Designing a minibinder against a Thermanaerovibrio UPF0102 protein

The starting design was a helical minibinder of 94 residues, modelled with its third and fourth helices against the UPF0102 protein TheveDRAFT_0412 from Thermanaerovibrio. All structures and binding changes described here were computed rather than measured.

Target sequence: MAGSGSSRGAMGERMGAEYLSQMGWRVLERNVRYPFGEIDIVAQDGSELVFVEVRLRRSNPFQEAADTVGPRKIRRLEMAARAFAESRGFRGSYRIDLLAIDEGPSGFRFELYRDITGG

Starting binder sequence: MIKELIRRVIEILRELQRLHRSDEDLRGEIIRNYREAIRLIREARRIEPDNEFLEIVEMHLPWLLKKVENGEIEPEMVGDLRFLILVLEEDFLN

Computed backbone of the complex, before any changes:
């Protein structure tokens, strides 16, 4: 699995794709890159297109609440999602989700935050 | 002044959509149009250097041109051009 040059980024994307597939989502594409932004996973949850940002991190409750995803990253995700939808002629509804993967002593915990753009 | 530049870029992007859809071998004309659009966007960026949307367009257009120069022309590029047109219209003309 070729990544962006970070082994944790590539691992997170692989783990994320597996998790979403096990939830019954259809993973369509991974690692979609534009010069201004990138999308980790493009998937379908039923008839809805979902763009997923994956964050693999060490479990730390004191940092997690303050350091999730900033406004600039959300904006870049929104623009990349729009570009993808337009380039593929998609006209249906879509959303952007965050999949947090927390690495702890006994393994990994997955938490999906739906619709992080407020839409 | 900047609105006039943006209108001209949008005209070129719409022409590029037409050229991309044509069955004719128009690669040279396509390249010239991408280069002119890039030149105009760079001029617009000199007027508004902190405009995030102009930055996005100026990053995207050379990437598309590179694909054309490499013979990597894909149907999705018409949609990429539509995305750029919409961004420019929303930020500058509407």
């Amino acid at each position: 699995m070729a990544g962006s040059g970070s082994s944790r980024g590539a691992m997170g994307e692989r783990m994320g794709a597996e998790y979403l597939s096990q939830m019954g989502w259809r993973v369509l594409e991974r690692n979609v890159r534009y010069p201004f932004g990138e999308i980790d996973i493009v998937a379908q949850d039923g008839s809805e297109l979902v763009f997923v940002e994956v964050r693999l991190r060490r479990s730390n409750p004191f940092q997690e609440a303050a350091d999730t995803v900033g406004p600039r990253k959300i904006r870049r995700l929104e623009m990349a999602a729009r570009a993808f939808a337009e380039s593929r002629g998609f006209r249906g509804s879509y959303r952007i989700d965050l999949l947090a993967i927390d690495e702890g002593p006994s393994g990994f915990r997955f938490e999906l935050y739906r619709d992080i753009t407020g839409g | 002044m900047i609105k006039e530049l943006i209108r001209r870029v949008i005209e070129i992007l719409r022409e590029l959509q037409r050229l991309h859809r044509s069955d004719e071998d128009l690669r040279g004309e396509i390249i010239r149009n991408y280069r002119e659009a890039i030149r105009l966007i760079r001029e617009a960026r000199r007027i508004e250097p902190d405009n995030e949307f102009l930055e996005i367009v100026e990053m995207h257009l050379p990437w598309l041109l590179k694909k054309v120069e490499n013979g990597e022309i894909e149907p999705e590029m018409v949609g990429d051009l539509r995305f750029l047109i919409l961004v420019l219209e929303e930020d500058f003309l509407n």

On binder helix 3, Ile56, Met59, His60 and Trp63 covered the target segment Tyr34, Pro35 and Phe36, while Phe53 rested on target Met79. On helix 4, Phe83 lay among target Phe36, Met79, Arg82, Ala83 and Glu86. Salt bridges joined binder Glu52, Arg82 and Glu90 to target Arg75, Glu86 and Arg82, respectively.

Each trial was compared with the best design so far, called the reference, which at first was the starting design. Residues belong to the binder unless assigned to the target.

1. The first change, Glu74Arg, reversed the charge of a loop residue that had no steady contact with the target. On introducing it, we saw tighter predicted binding, and the variant became the reference. Arg74 made no steady contact either, but the backbone of nearby Glu76 gained a hydrogen bond to target Ser87. The benefit was presumably indirect, perhaps a small adjustment at the start of helix 4.

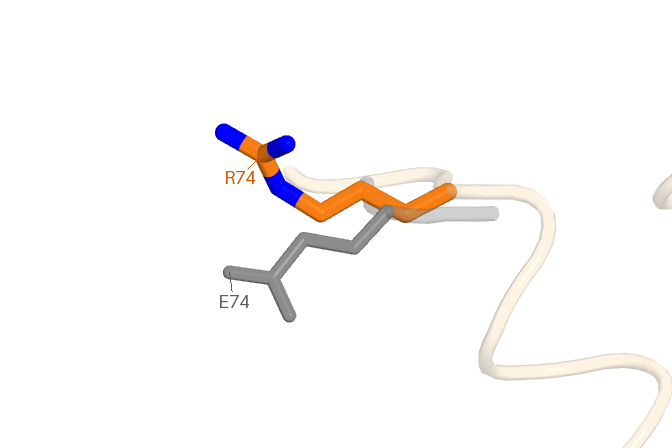
Glu74Arg, with no target residue near enough to draw; in the close-ups, old side chains are gray, new ones orange and target residues blue. In every panel, a dashed line is a polar contact in that particular model; the discussion ignores those that don't recur across predictions.

2. Glu55Leu/Met59Thr/Gly79Ala altered both helices. Glu55 had formed salt bridges with target Arg72 and Arg76, Met59 had lain on target Pro35 and Phe36, and Gly79 had grazed target Glu86 and Ser87. The predicted affinity trailed far behind that of the reference, and the changes were discarded. No reliable binding mode emerged. Leucine cannot pair with arginine as glutamate does, and threonine has less reach than methionine, so either could have contributed.

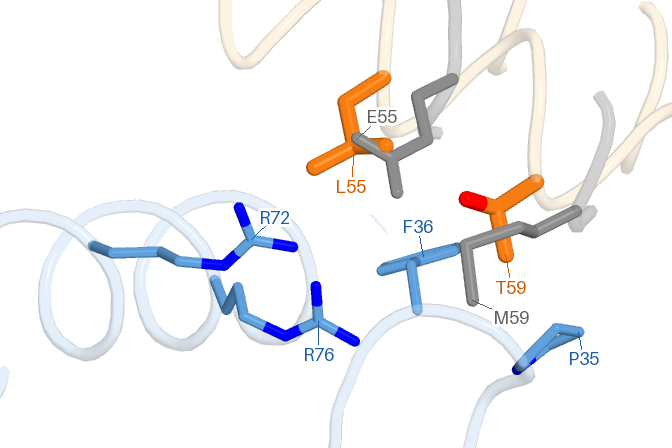
Met59Thr and Glu55Leu beside target Pro35, Phe36, Arg72 and Arg76.

3. In Ile56Trp/Glu76Leu/Arg82Tyr, the isoleucine had contacted target Phe36, Arg76 and Met79, the glutamate had made the backbone bond to target Ser87, and the arginine had paired with target Glu86, close to the like charge of target Arg91. This combination greatly impaired predicted binding and was dropped. The binder could not be placed with confidence. Tryptophan may have crowded a space suited to isoleucine, while tyrosine gave up a salt bridge.

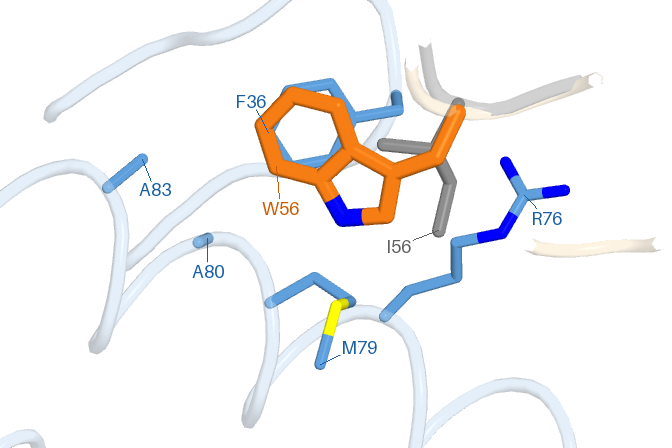
Ile56Trp, overlaid on the reference pose, with target Phe36, Arg76 and Met79.

4. Glu52Lys/Phe83Leu replaced a glutamate paired with target Arg75 and Arg76, along with the phenylalanine nestled between target Phe36 and the target helix carrying Met79. The model estimated that binding was greatly diminished, so the reference stood. The arrangement of the complex became uncertain. Lysine would bring positive charge toward the arginines, and leucine would probably fill the hollow less completely.

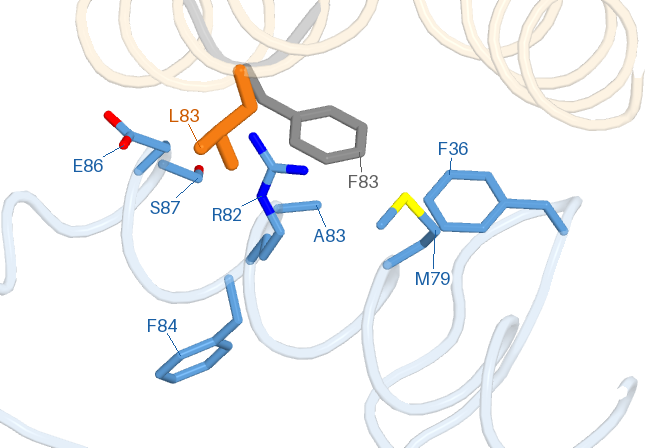
Phe83Leu, overlaid on the reference pose, with target Phe36, Met79, Arg82, Ala83 and Glu86.

5. Glu55Lys/Glu76Arg/Asp80Glu changed the partner of target Arg72 and Arg76, the residue bonded to target Ser87, and an aspartate that only brushed target Tyr34, Ala83 and Ser87. These changes severely compromised predicted affinity and were rejected. Lys55 had no steady contact, and Glu52 lost its bridge to target Arg76. Glu80 rested on target Ser87, while the new Arg76 lay against target Arg88. Lost ion pairs and repulsion between like charges were the likely causes.

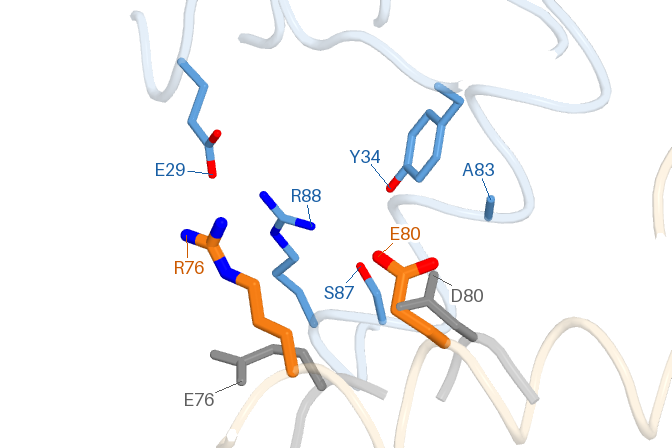
Glu76Arg and Asp80Glu with target Tyr34, Ala83, Ser87 and Arg88.

6. His60Tyr/Asp80Leu replaced the histidine lying on target Tyr34 and Phe36 and the lightly engaged aspartate. With both introduced, predicted binding was looser, and neither was kept. Tyr60 extended its contacts to target Pro35 and Ala83, Leu80 settled on target Ala83 and Ser87, and the Glu76 backbone bond disappeared. The contacts do not clearly explain the decline, but they show that touching more residues need not improve a prediction.

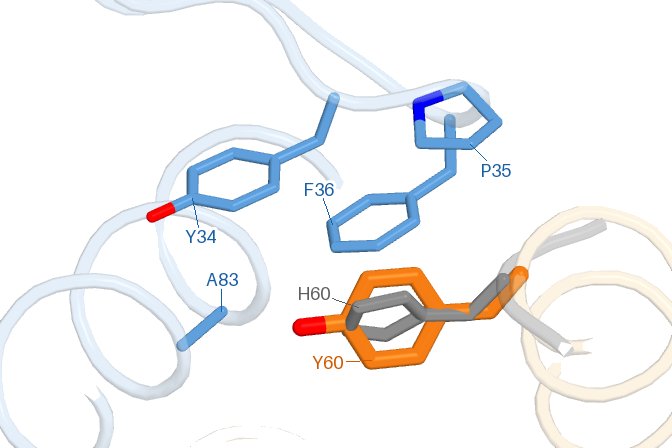
His60Tyr with target Tyr34, Pro35, Phe36 and Ala83.

7. Met59Leu/Trp63Lys changed two residues on helix 3, the first lying on target Pro35 and Phe36, the second on target Tyr34 and Pro35. The resulting affinity was predicted to fall far short of the reference, which was retained. No dependable pose was found. A broad indole suits the rings of tyrosine and proline, and a slender, charged lysine was probably a poor substitute, although the leucine may also have mattered.

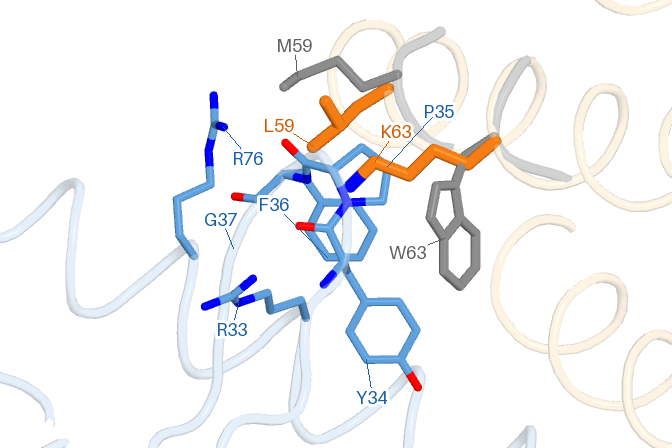
Trp63Lys and Met59Leu, overlaid on the reference pose, with target Tyr34, Pro35 and Phe36.

8. Phe83Asp/Leu86His/Glu90His replaced the central phenylalanine, a leucine in marginal contact with target Arg82 and Glu86, and a glutamate paired with target Arg82. Together they impaired predicted binding and were set aside. The binder shifted, with Asp83 bridging to target Arg82, His86 hydrogen bonding to target Arg75, and His90 just reaching that arginine. His60 gained target Met79 and Trp63 gained target Phe36, but Glu52 lost its bridges to target Arg75 and Arg76 and moved against target Arg72. The new contacts apparently did not repay the lost packing and ion pairs.

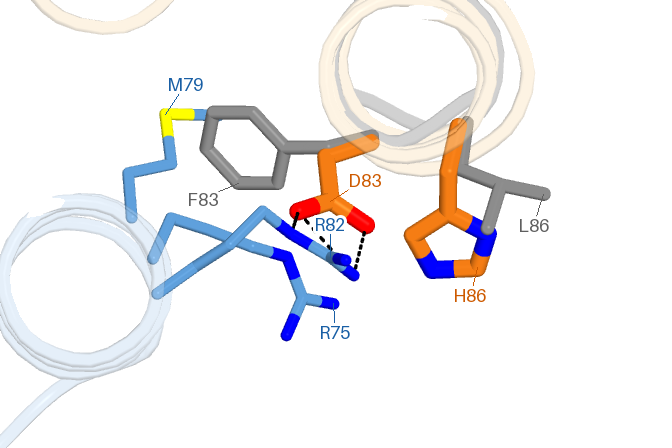
Phe83Asp and Leu86His, with the earlier binder overlaid on the variant's pose, beside target Arg75, Met79 and Arg82.

9. Glu55Met/Asp80Asn/Arg82Phe neutralized three charges. Glu55 had paired with target Arg72 and Arg76, Arg82 had paired with target Glu86, and Asp80 had sat loosely by target Ser87. The model estimated a large loss of binding, and the variant was abandoned. Its position on the target was unresolved. Removing salt bridges from both helices at once may have left too little to orient the binder.

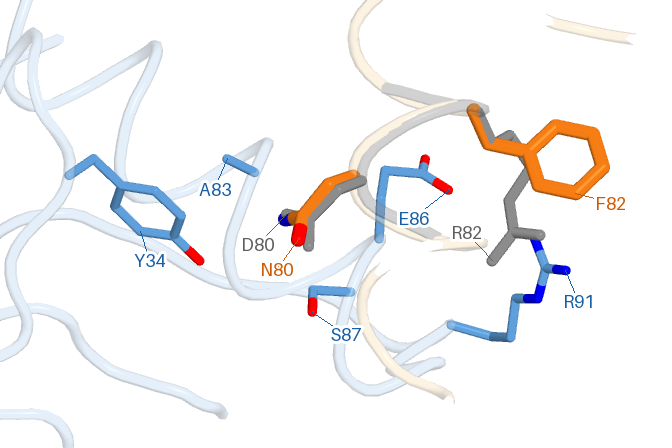
Arg82Phe and Asp80Asn, overlaid on the reference pose, with target Tyr34, Glu86, Ser87 and Arg91.

10. Glu52Asp/Phe83Tyr/Val87Leu changed the partner of target Arg75 and Arg76 and two residues packed against target Met79. The substitutions sharply compromised predicted affinity and were not adopted. No trustworthy complex formed in the model. Although each preserved the general chemistry, a shorter acid, an added hydroxyl or a larger aliphatic group could each have disturbed a close fit.

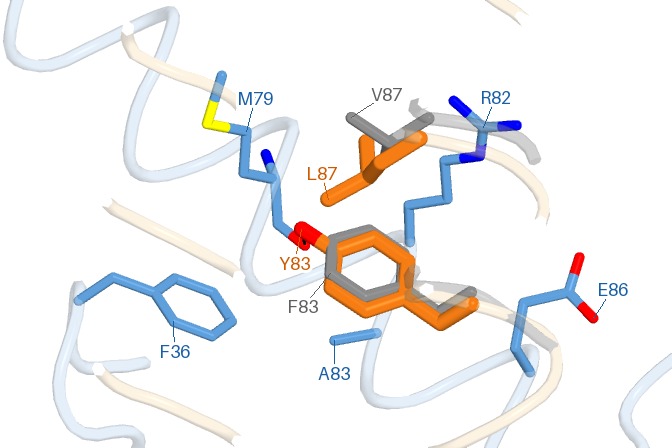
Phe83Tyr and Val87Leu with target Phe36, Met79, Arg82, Ala83 and Glu86.

11. Glu55Asp/Asp80Glu/Phe83Tyr shortened the acid facing target Arg72 and Arg76, lengthened the one near target Ser87, and added a hydroxyl to the ring beside target Phe36. Introducing them gave much looser predicted binding, leaving the reference unchanged. The pose was again uncertain. Since every charge was conserved, reach and shape probably mattered; tyrosine at 83 was shared with the previous trial but was not tested alone.

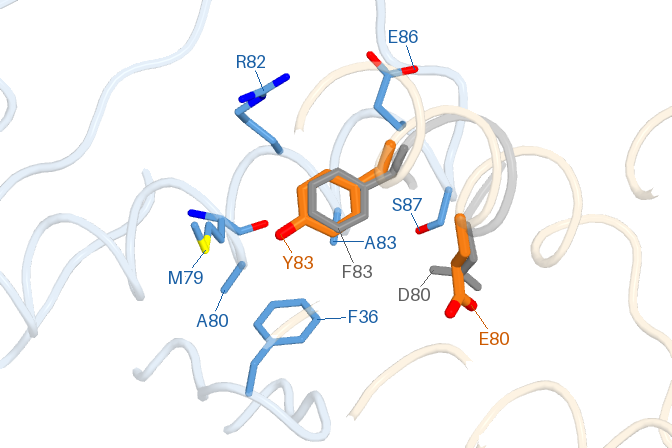
Phe83Tyr and Asp80Glu with target Phe36, Met79, Ala83 and Ser87.

12. Gly79Ala/Phe83Asn added a methyl group where the binder skimmed target Glu86 and Ser87, and replaced the ring packed against target Phe36 and Met79. Predicted affinity lay far below that of the reference, and the pair was discarded. The model settled on no convincing placement. Small, polar asparagine would leave nonpolar surface poorly covered, and alanine may have hindered close approach of the helices.

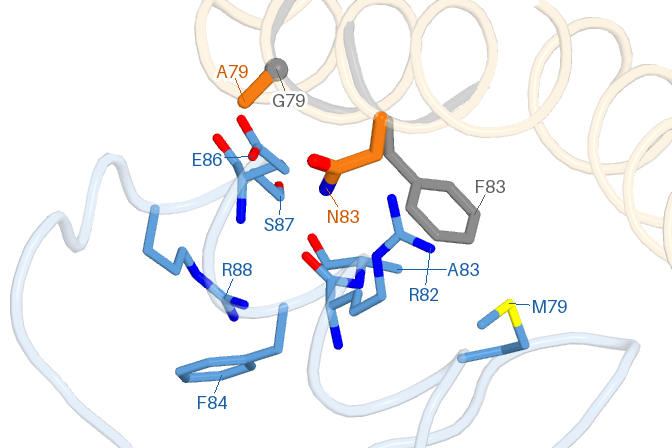
Phe83Asn and Gly79Ala, overlaid on the reference pose, with target Met79, Ala83, Glu86 and Ser87.

13. Glu55Leu/Ile56Glu/Glu76Thr altered the acid paired with target Arg72 and Arg76, its neighbor on target Phe36, Arg76 and Met79, and the residue bonded to target Ser87. This set badly impaired predicted binding and went no further. No pose could be assigned reliably. In effect, the acidic and nonpolar side chains on helix 3 traded places, probably forfeiting salt bridges while pressing a charge onto a greasy surface.

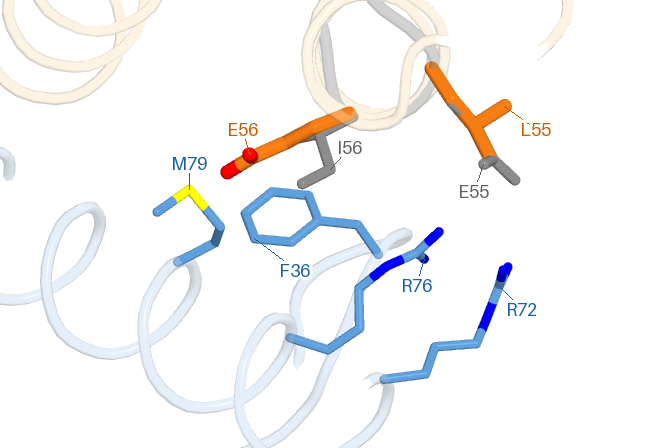
Ile56Glu and Glu55Leu, overlaid on the reference pose, with target Phe36, Arg72, Arg76 and Met79.

14. Phe53Trp enlarged an aromatic residue that had touched target Met79. The model estimated that this single change greatly diminished binding, and it was rejected. The binder adopted a different pose, in which Trp53 hydrogen bonded to the backbone of target Ser6 and lay against target Arg8, Met11 and Leu56. The larger ring may not have fitted the original arrangement.

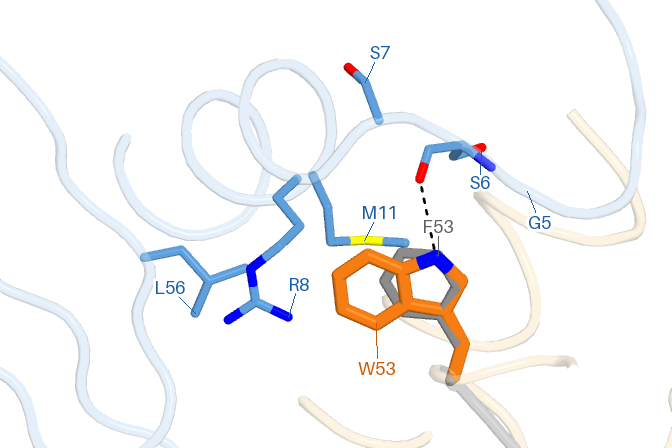
Phe53Trp, with the earlier binder overlaid on the variant's pose, beside target Ser6, Arg8, Met11 and Leu56.

15. Glu76Arg/Arg82Glu/Phe83Trp reversed the charges next to target Ser87 and Glu86 and enlarged the ring against target Phe36 and Met79. The changes heavily compromised predicted affinity, so the reference was kept. The binding mode was indeterminate. Glu82 would face another acid, Arg76 might again meet target Arg88, and tryptophan may have overfilled the hollow.

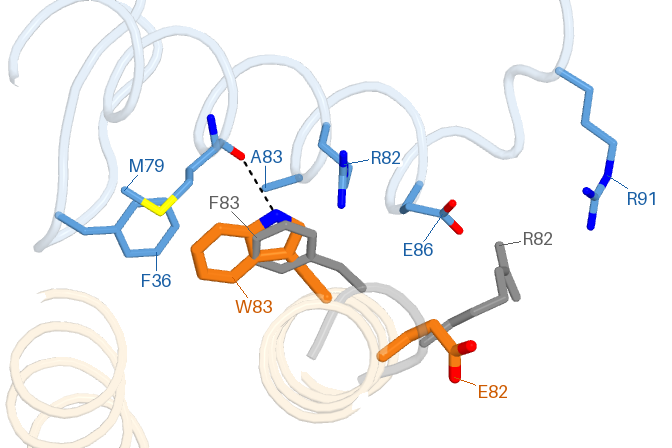
Phe83Trp and Arg82Glu with target Phe36, Met79, Glu86 and Arg91.

16. His60Ile/Trp63Tyr replaced the histidine on target Tyr34 and Phe36 and the tryptophan on target Tyr34 and Pro35. With these in place, predicted binding was much looser, and both were dropped. The model offered no secure pose. Tyrosine covers less surface than tryptophan, and isoleucine, branched close to the backbone, may have fitted poorly within the helix.

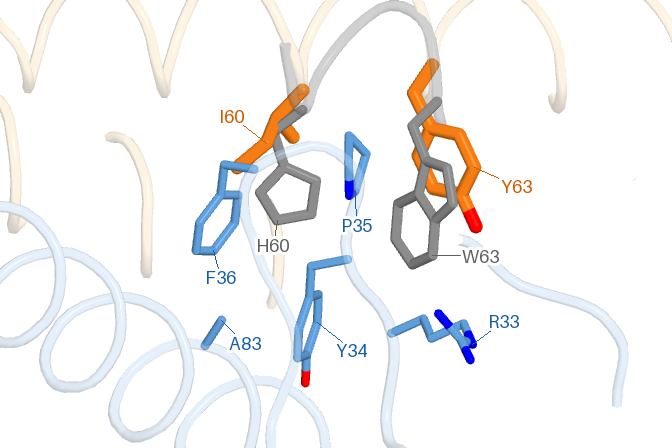
His60Ile and Trp63Tyr with target Tyr34, Pro35 and Phe36.

17. His60Leu/Lys66Glu/Leu86Ser changed the same histidine, a lysine with no steady target contact, and the leucine that grazed target Arg82 and Glu86. The predicted affinity exceeded that of the reference, and all three were carried forward. Leu60 packed on target Pro35 and Phe36, Ser86 hydrogen bonded to target Arg82, and Glu66 remained unengaged. Asp91 took over from Glu90 in pairing with target Arg82, Asp80 gained a hydrogen bond to target Ser87, and Phe53 left target Met79. A better nonpolar fit at 60 and a polar partner at 86 were plausible reasons, though their effects could not be separated.

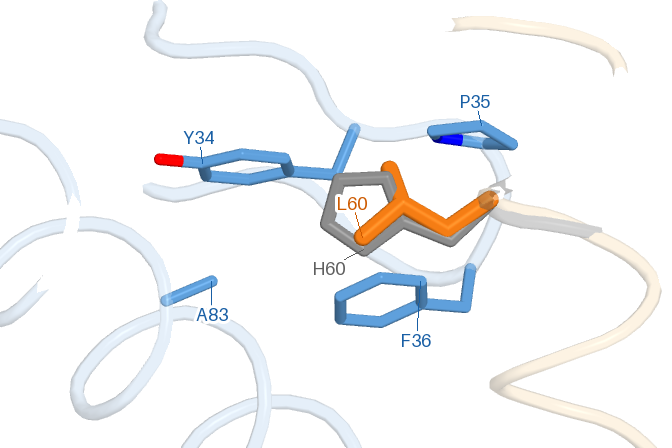
His60Leu with target Tyr34, Pro35, Phe36 and Ala83.

18. Asp80Phe/Asn94Gln replaced the aspartate now bonded to target Ser87 and the terminal asparagine, which had no steady contact. The pair improved predicted binding and gave a new reference. Phe80 packed on target Tyr34 and Ser87, Phe53 returned to target Met79, and the Glu76 backbone bond was lost. Gln94 stayed clear of the target, making phenylalanine the likelier contributor, though it was not tested alone. Its ring reached target Tyr34, which the leucine of trial 6 had not.

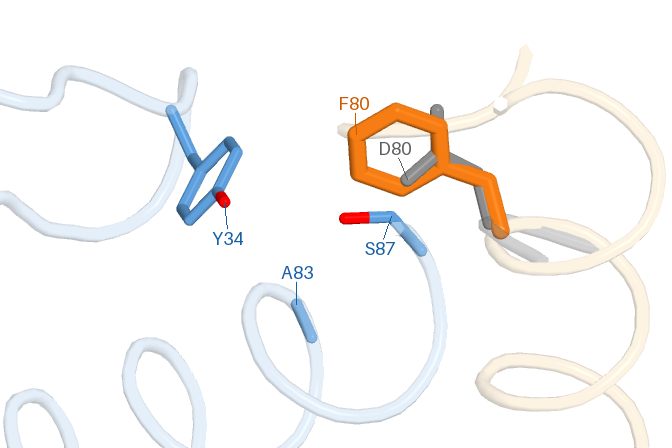
Asp80Phe with target Tyr34, Ala83 and Ser87.

The design from trial 18 was the best overall, with a confidently modelled interface and predicted binding far better than at the start. It carried His60Leu/Lys66Glu/Glu74Arg/Asp80Phe/Leu86Ser/Asn94Gln.

Final binder sequence: MIKELIRRVIEILRELQRLHRSDEDLRGEIIRNYREAIRLIREARRIEPDNEFLEIVEMLLPWLLEKVENGEIRPEMVGFLRFLISVLEEDFLQ

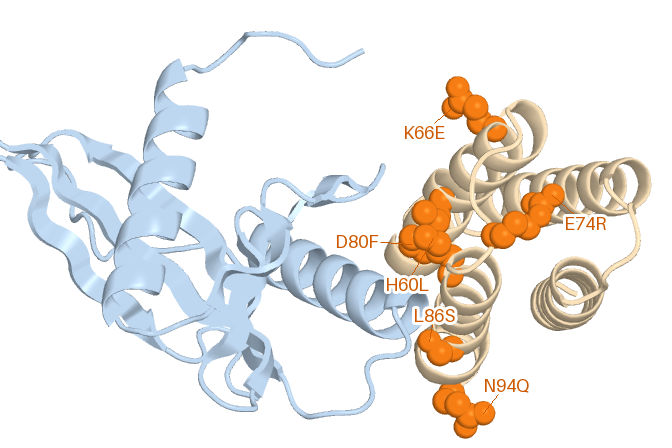
The final complex, with the target pale blue, the binder pale orange and side chains that differ from the start as orange spheres.

The predictions favored a closely fitted nonpolar cover for target Tyr34, Pro35, Phe36 and Met79. Phe83 lay at its center, with Phe53, Ile56, Met59, Trp63 and Val87 around it and leucine at 60 and phenylalanine at 80 completing it. Every variant that replaced Phe83 scored lower, although each carried other changes too.

Around this core, the predictions favored complementary polar groups: glutamates at 52 and 55 for target Arg75 and Arg76, Ser86 and Asp91 for target Arg82, and arginine at 82 for target Glu86. Arginine at 74 helped without a steady contact. They disfavored tryptophan at 53 and, with less certainty because the changes came in groups, positive charge facing the target's arginines, polar residues in the core, and changes of size at 56, 63 or 83.